# Shaping a nanobody against an anti-sigma factor antagonist

The target is an anti-sigma factor antagonist from Actinomycetota.

Target sequence: MQLDVQRYARDTCVVLAVLGELDLAGAPRLRQSVVSETATGIRHLVLDLTAVDFIDSTGLGVVVGALRRLRAHDAELSVVCPEQRIRRVFEMCDLDRVFTLHETVDDAVSARESV

Starting nanobody, numbered sequentially along the chain: EVQLVESGGGLVQPGGSLRLSCAASGFSLNDGHPIHWVRRAPGKGEELVARIFPLADFTYYADSVKGRFTISADISKNTAYLQMNSLRVEDTAVYYCARGKVSAGGRGPGLYLDHWGQGTLVTVSS

Structure prediction before any mutation:
Amino acid sequence: MQLDVQRYARDTCVVLAVLGELDLAGAPRLRQSVVSETATGIRHLVLDLTAVDFIDSTGLGVVVGALRRLRAHDAELSVVCPEQRIRRVFEMCDLDRVFTLHETVDDAVSARESV
Amino acid sequence: EVQLVESGGGLVQPGGSLRLSCAASGFSLNDGHPIHWVRRAPGKGEELVARIFPLADFTYYADSVKGRFTISADISKNTAYLQMNSLRVEDTAVYYCARGKVSAGGRGPGLYLDHWGQGTLVTVSS
């Protein structure tokens, strides 16, 4: 099954909901979506990995690259990853200290809006 | 075909410096694969020395080399480097460049080095 990326807005955030396998085959699709969104001048992007079934080094690289891209544009990236099975890839690479991994999109959006 | 070719090894005195290179082919360092330097001293097992995610410039160092060694990558040359400063006799080893593969989901997490170079010898001796 190829990767799908569904875009929608929540308050002042753009959410990219990622579905399927985030690997060598799927990574370009997500990378292109992130580049497109940063070009529009957004201040907060949410990557929702709830429906991701598999992630490898290539997919992780896209997520890490997205963070660096948004920070270079003075924007925020939030990651939603409720499944421990998928969270493990971040932990194995010591990236759970770099990302705040949220349980839900609501949590990710609320963290942006807190005083 | 994925290949990694190390170079830059040699004989150096304690306190000296060397820079190792790892030329990659068959894949791009811009694909997000972590690149590792691993060393094997005579009669000893393998030690992970350093790791980099080239796309994000995130690095890891073993405690034994922290502050002395620097891993880097040049995406345009598709090459990773290990700058080794303040070398000690205990740094004597064959140094290997290796590509990492991590994964999660499916049948569970996986972490392994799927492609290795042939190694380059570093000898630190008076």

All structures and binding effects here are inferred by computation, not measured.

## CDR3 and its neighboring loops

The first variant carries G100N and S103L, adding an amide and replacing a hydroxyl with a hydrophobic side chain in the binder's CDR3. The starting design, our incumbent, cannot be placed reliably on the target, so its contacts are unknown. Grafting these mutations onto it loosens its predicted grip. The variant's placement is also uncertain, leaving no contacts to explain the loss.

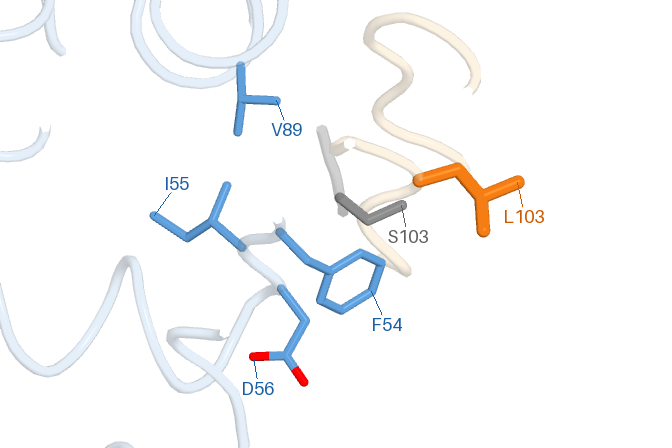
S103L, with the old side chain gray, the new one orange, and target residues F54, I55, D56 and V89 blue. Dashes in these pictures mark polar contacts in a single prediction; the discussion ignores those that don't recur across predictions.

Next, F58E trades a CDR2 ring for an acid, while V102T and P109Y add hydroxyls to CDR3. Following these mutations, predicted binding is reduced. Lost hydrophobic surface or lost proline rigidity could be responsible, but the effects cannot be separated.

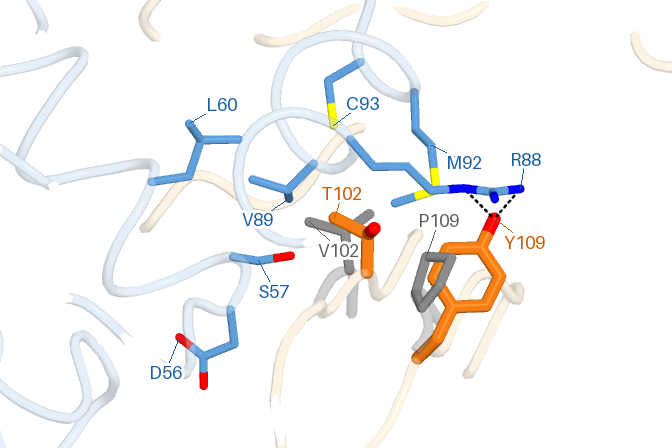
V102T and P109Y with target residues including S57, R88, V89, M92 and C93.

H33T shrinks a CDR1 side chain, while A104Y and G110W put large aromatics at small CDR3 positions. Computed affinity is diminished versus the incumbent. No dependable contacts emerge, so added aromatic surface does not guarantee a defined interface.

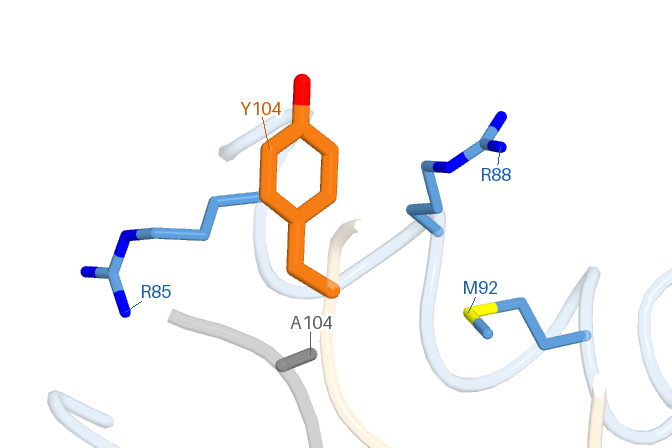
A104Y with target R85, R88 and M92, the old binder superimposed on the new pose.

V102Q replaces a compact hydrophobic CDR3 side chain with a longer, polar one. Taken alone, it is expected to bind less tightly than the incumbent. Together with the variant containing V102T, this suggests that position 102 prefers a nonpolar residue.

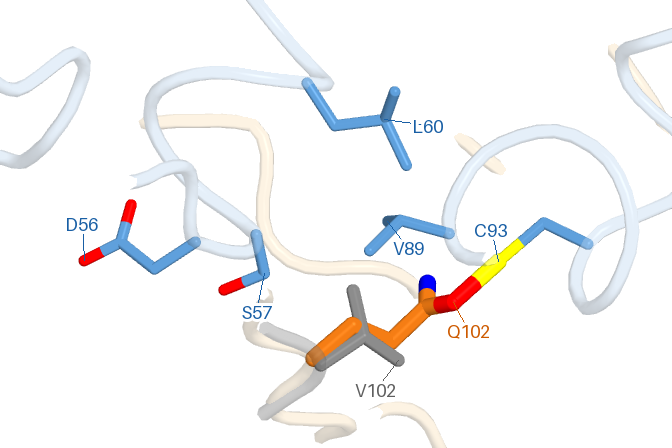
V102Q with target D56, S57, L60, V89 and C93.

D31T removes a CDR1 charge, and A104L and G110W enlarge CDR3. Adding these to the incumbent loosens its modelled grip. Both variants with bulk at 104 and 110 fare worse, perhaps by distorting the loop, though neither isolates the cause.

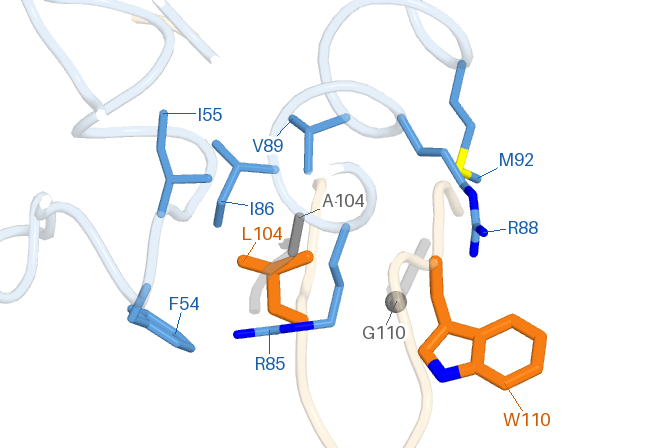
A104L and G110W with target residues including F54, I55, R85, V89 and M92.

G105I, G106F and L111F replace two adjacent CDR3 glycines and a leucine with larger hydrophobic residues. With these mutations, predicted binding falls. Glycine permits turns that other residues resist, which may matter here, but there is no trustworthy complex to check.

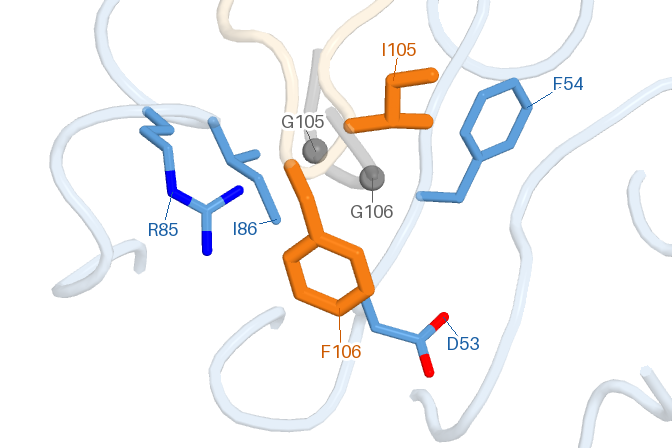
G105I and G106F with target D53, F54, R85 and I86.

G105Q changes just one of those glycines, this time to a polar residue. Its computed affinity is below the incumbent's. Since polar and hydrophobic replacements both appear in poorer variants, position 105 may need glycine's small size or flexibility.

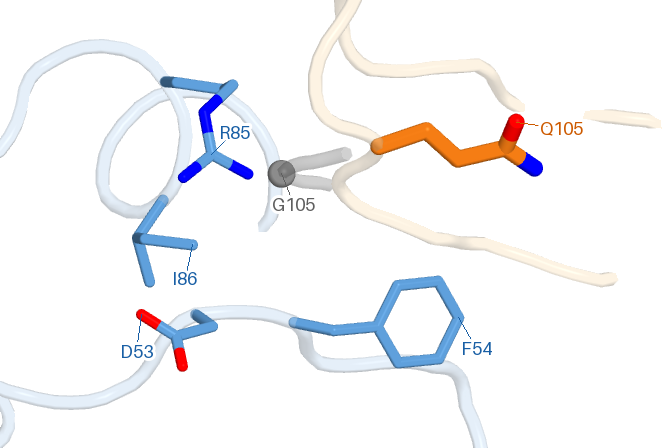
G105Q with target D53, F54, R85 and I86.

S103T keeps the hydroxyl at this CDR3 position and adds a methyl branch. On its own, it is predicted to bind less tightly than the incumbent. No reliable contacts explain why.

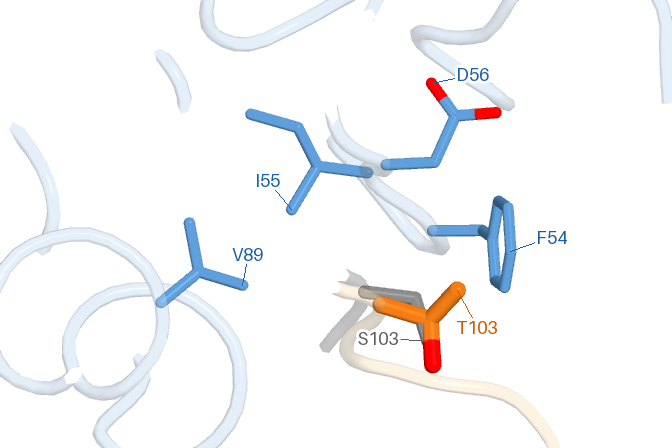
S103T with target F54, I55, D56 and V89.

V102T returns with S103Y, placing a polar residue beside a large ring in CDR3. Grafting the pair onto the incumbent weakens its predicted hold. This again fits a nonpolar preference at 102, although the tyrosine could equally be responsible. The starting design remains the incumbent.

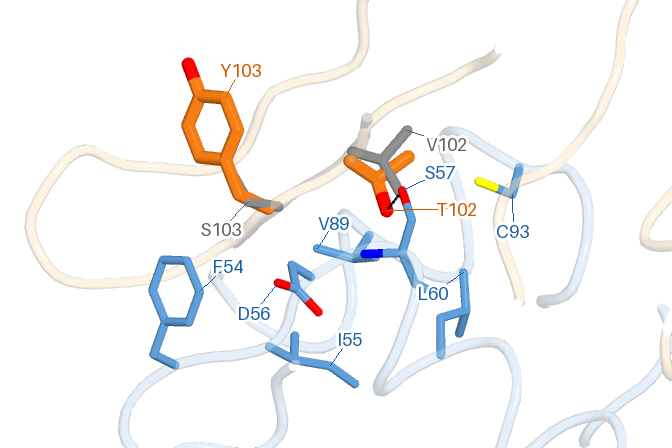
V102T and S103Y with target residues including F54, D56, S57, V89 and C93.

## CDR1 and the target surface around S57

N30D turns a CDR1 amide, whose contacts are unknown, into a similarly sized acid. Following this mutation, predicted binding is enhanced, and the variant becomes the incumbent. The complex is now defined well enough to read, yet D30 has no consistent partner in it. Attraction to the target's positively charged R68 is plausible, but direct contacts do not explain the gain.

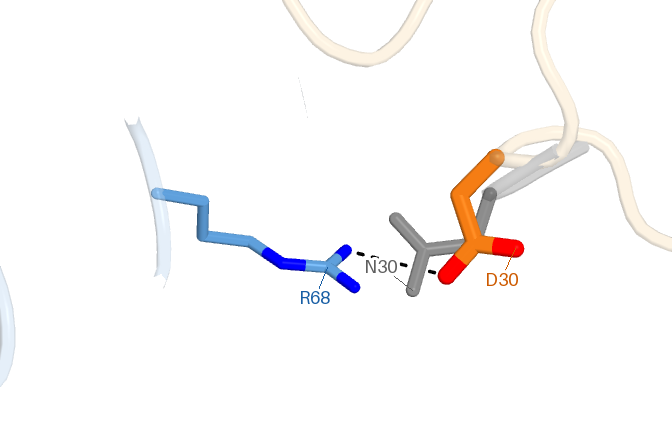
N30D with target R68, the old binder superimposed on the new pose.

G32Y, F53V and G108F alter all three loops. In the incumbent, G32 grazes target S57 and G61, G108 brushes target F54, and F53 in CDR2 rests against target L60, V64, C93 and L95. Computed affinity is diminished, and the binder loses its defined placement. Valine probably cannot cover that hydrophobic patch as phenylalanine does, though either glycine replacement might also hurt.

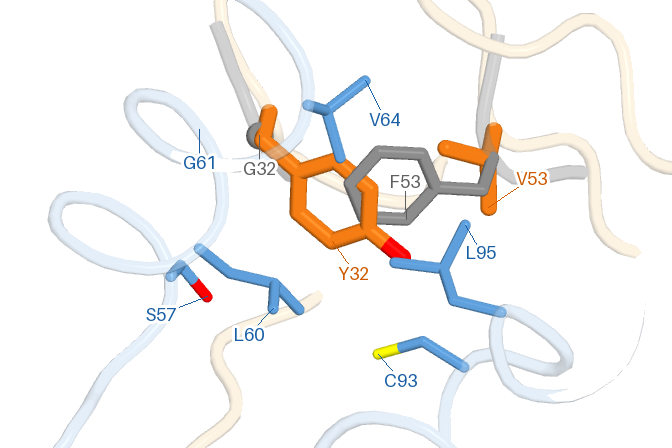
G32Y and F53V with target S57, L60, G61, V64, C93 and L95.

A104L now appears by itself. This CDR3 alanine forms a backbone-to-backbone hydrogen bond with target I55 and nestles against target I86 and V89. The variant is expected to bind less tightly than the incumbent, and its contacts cannot be assigned. Although the surroundings are hydrophobic, leucine may push the paired backbones apart, consistent with the earlier variants that enlarge 104.

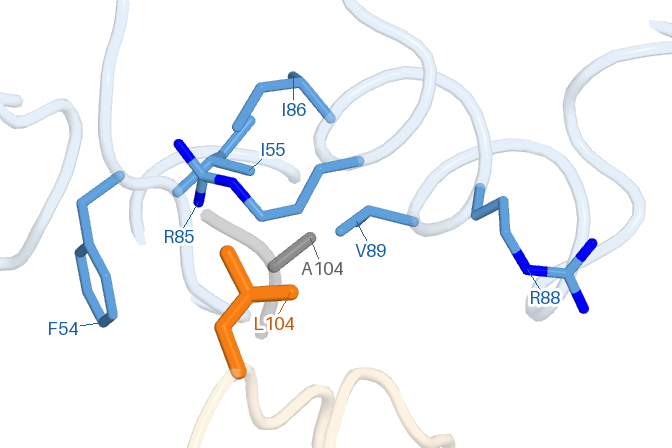
A104L with target residues including I55, R85, I86 and V89.

G32A adds only a methyl where CDR1 skims target S57 and G61. Introducing it loosens the incumbent's predicted grip and leaves the placement uncertain. As the variant containing G32Y also loses, this position may lack room for a side chain or need a backbone shape that favors glycine.

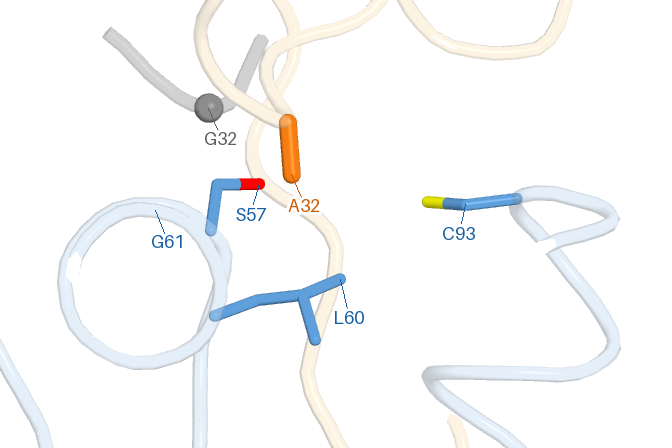
G32A with target S57, L60, G61 and C93.

## CDR2 and the target's helices

H33Y, F58I and S103V come together. In CDR1, H33 lies against target S57; in CDR2, F58 meets target D94, L95 and V98; in CDR3, S103 touches target F54 and D56. Following these mutations, predicted binding is greatly enhanced, and all three join N30D in the incumbent.

Y33 still meets target S57, I58 keeps target D94 and V98, and V103 keeps target F54. Elsewhere, hydrogen bonds involving backbone atoms appear from binder G32, T59 and G105 to target S57, R97 and R85, respectively. Binder V102 leaves target C93, A104 leaves target V89, and G106 loses its backbone bond to target D53.

The gain may therefore come from the loops settling differently, with no single mutation taking the credit. Valine could suit target F54 by being both compact and nonpolar, unlike the leucine, threonine and tyrosine tried at 103, though those were made in a different background.

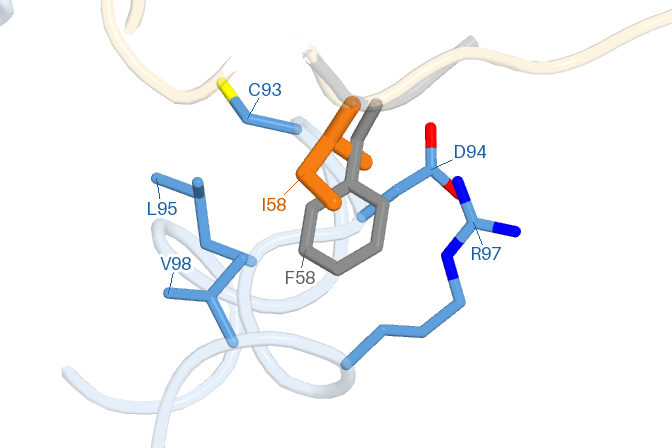
F58I with target C93, D94, L95, R97 and V98.

Y33M, L55I and P109K again span the three loops. Y33 touches target S57, L55 leans on target G61, V64 and R68, and P109 sits against target R85, R88 and M92. Computed affinity is sharply diminished versus the incumbent, and no dependable complex remains. Lysine beside two target arginines could be repelled, and removing proline may slacken CDR3. Losing the ring at 33 or moving the branch at 55 could also contribute.

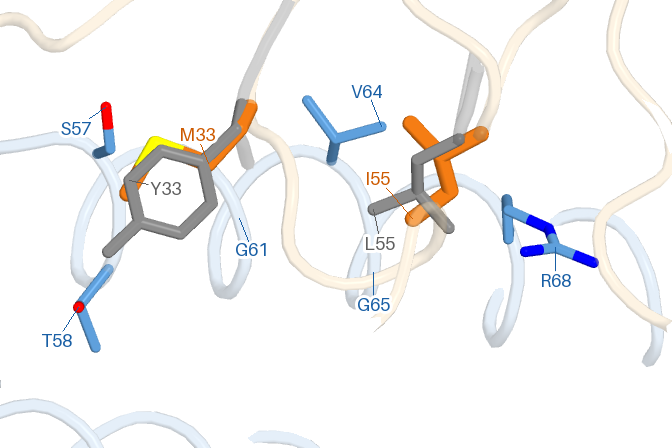
L55I and Y33M, superimposed on the earlier design's pose, with target residues including S57, G61, V64 and R68.

P34L enlarges a CDR1 residue that touches target C93, while L55A trims the CDR2 leucine lying against target G61, V64 and R68. This variant is predicted to bind more tightly than the incumbent, and both mutations are kept. L34 maintains the contact with target C93, and the backbone of A55 hydrogen-bonds to target R68. Binder I58 now reaches target L95, and V102 regains target C93. A smaller residue at 55 may let CDR2 settle closer, which isoleucine would not offer, but its effect cannot be separated from that of P34L.

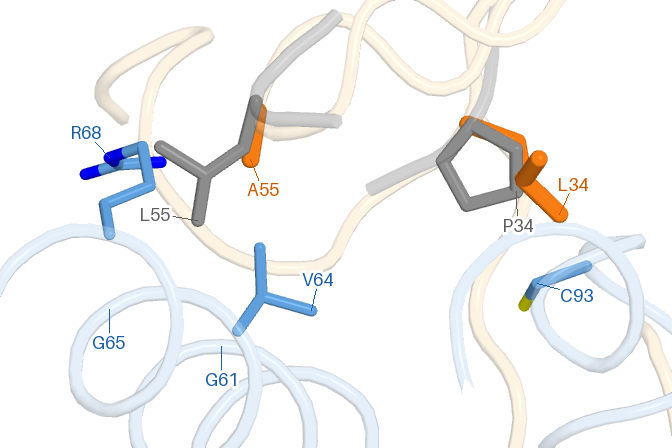
L55A and P34L with target G61, V64, G65, R68 and C93.

## The whole interface

The best design carries N30D, H33Y, P34L, L55A, F58I and S103V, and is predicted to bind far better than the start.

Final sequence: EVQLVESGGGLVQPGGSLRLSCAASGFSLDDGYLIHWVRRAPGKGEELVARIFPAADITYYADSVKGRFTISADISKNTAYLQMNSLRVEDTAVYYCARGKVVAGGRGPGLYLDHWGQGTLVTVSS

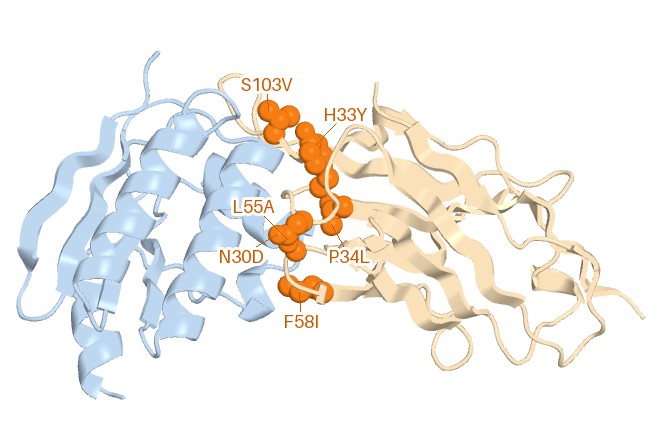
The final complex, with the target pale blue, the binder pale orange, and side chains that differ from the start as orange spheres.

The predictions favor hydrophobic side chains over the target's helices and adjoining loop. Binder F53 covers target L60, V64, C93 and L95, supported by L34 on target C93 and I58 on target D94, L95 and V98. In CDR3, compact nonpolar residues fare best: V102 meets target S57, V89 and C93, while V103 meets target F54 and, in this complex, D56.

They also favor small residues where the binder's backbone makes hydrogen bonds: G32 to target S57, A55 to target R68, A104 to target I55, and G105 to target R85. Target S57 additionally pairs with the backbone of V102 and touches Y33, while target R97 bonds to binder T59. Complementary charges complete the final model, with salt bridges from binder D30 to target R68 and from binder R51 to target D94.

The clearest things to avoid, each predicted to weaken binding as a single mutation, are added bulk at binder positions 32, 104 or 105, glutamine at 102 and threonine at 103. More tentatively, the combined variants argue against shrinking F53 or replacing P109 with a positive residue beside target R85 and R88.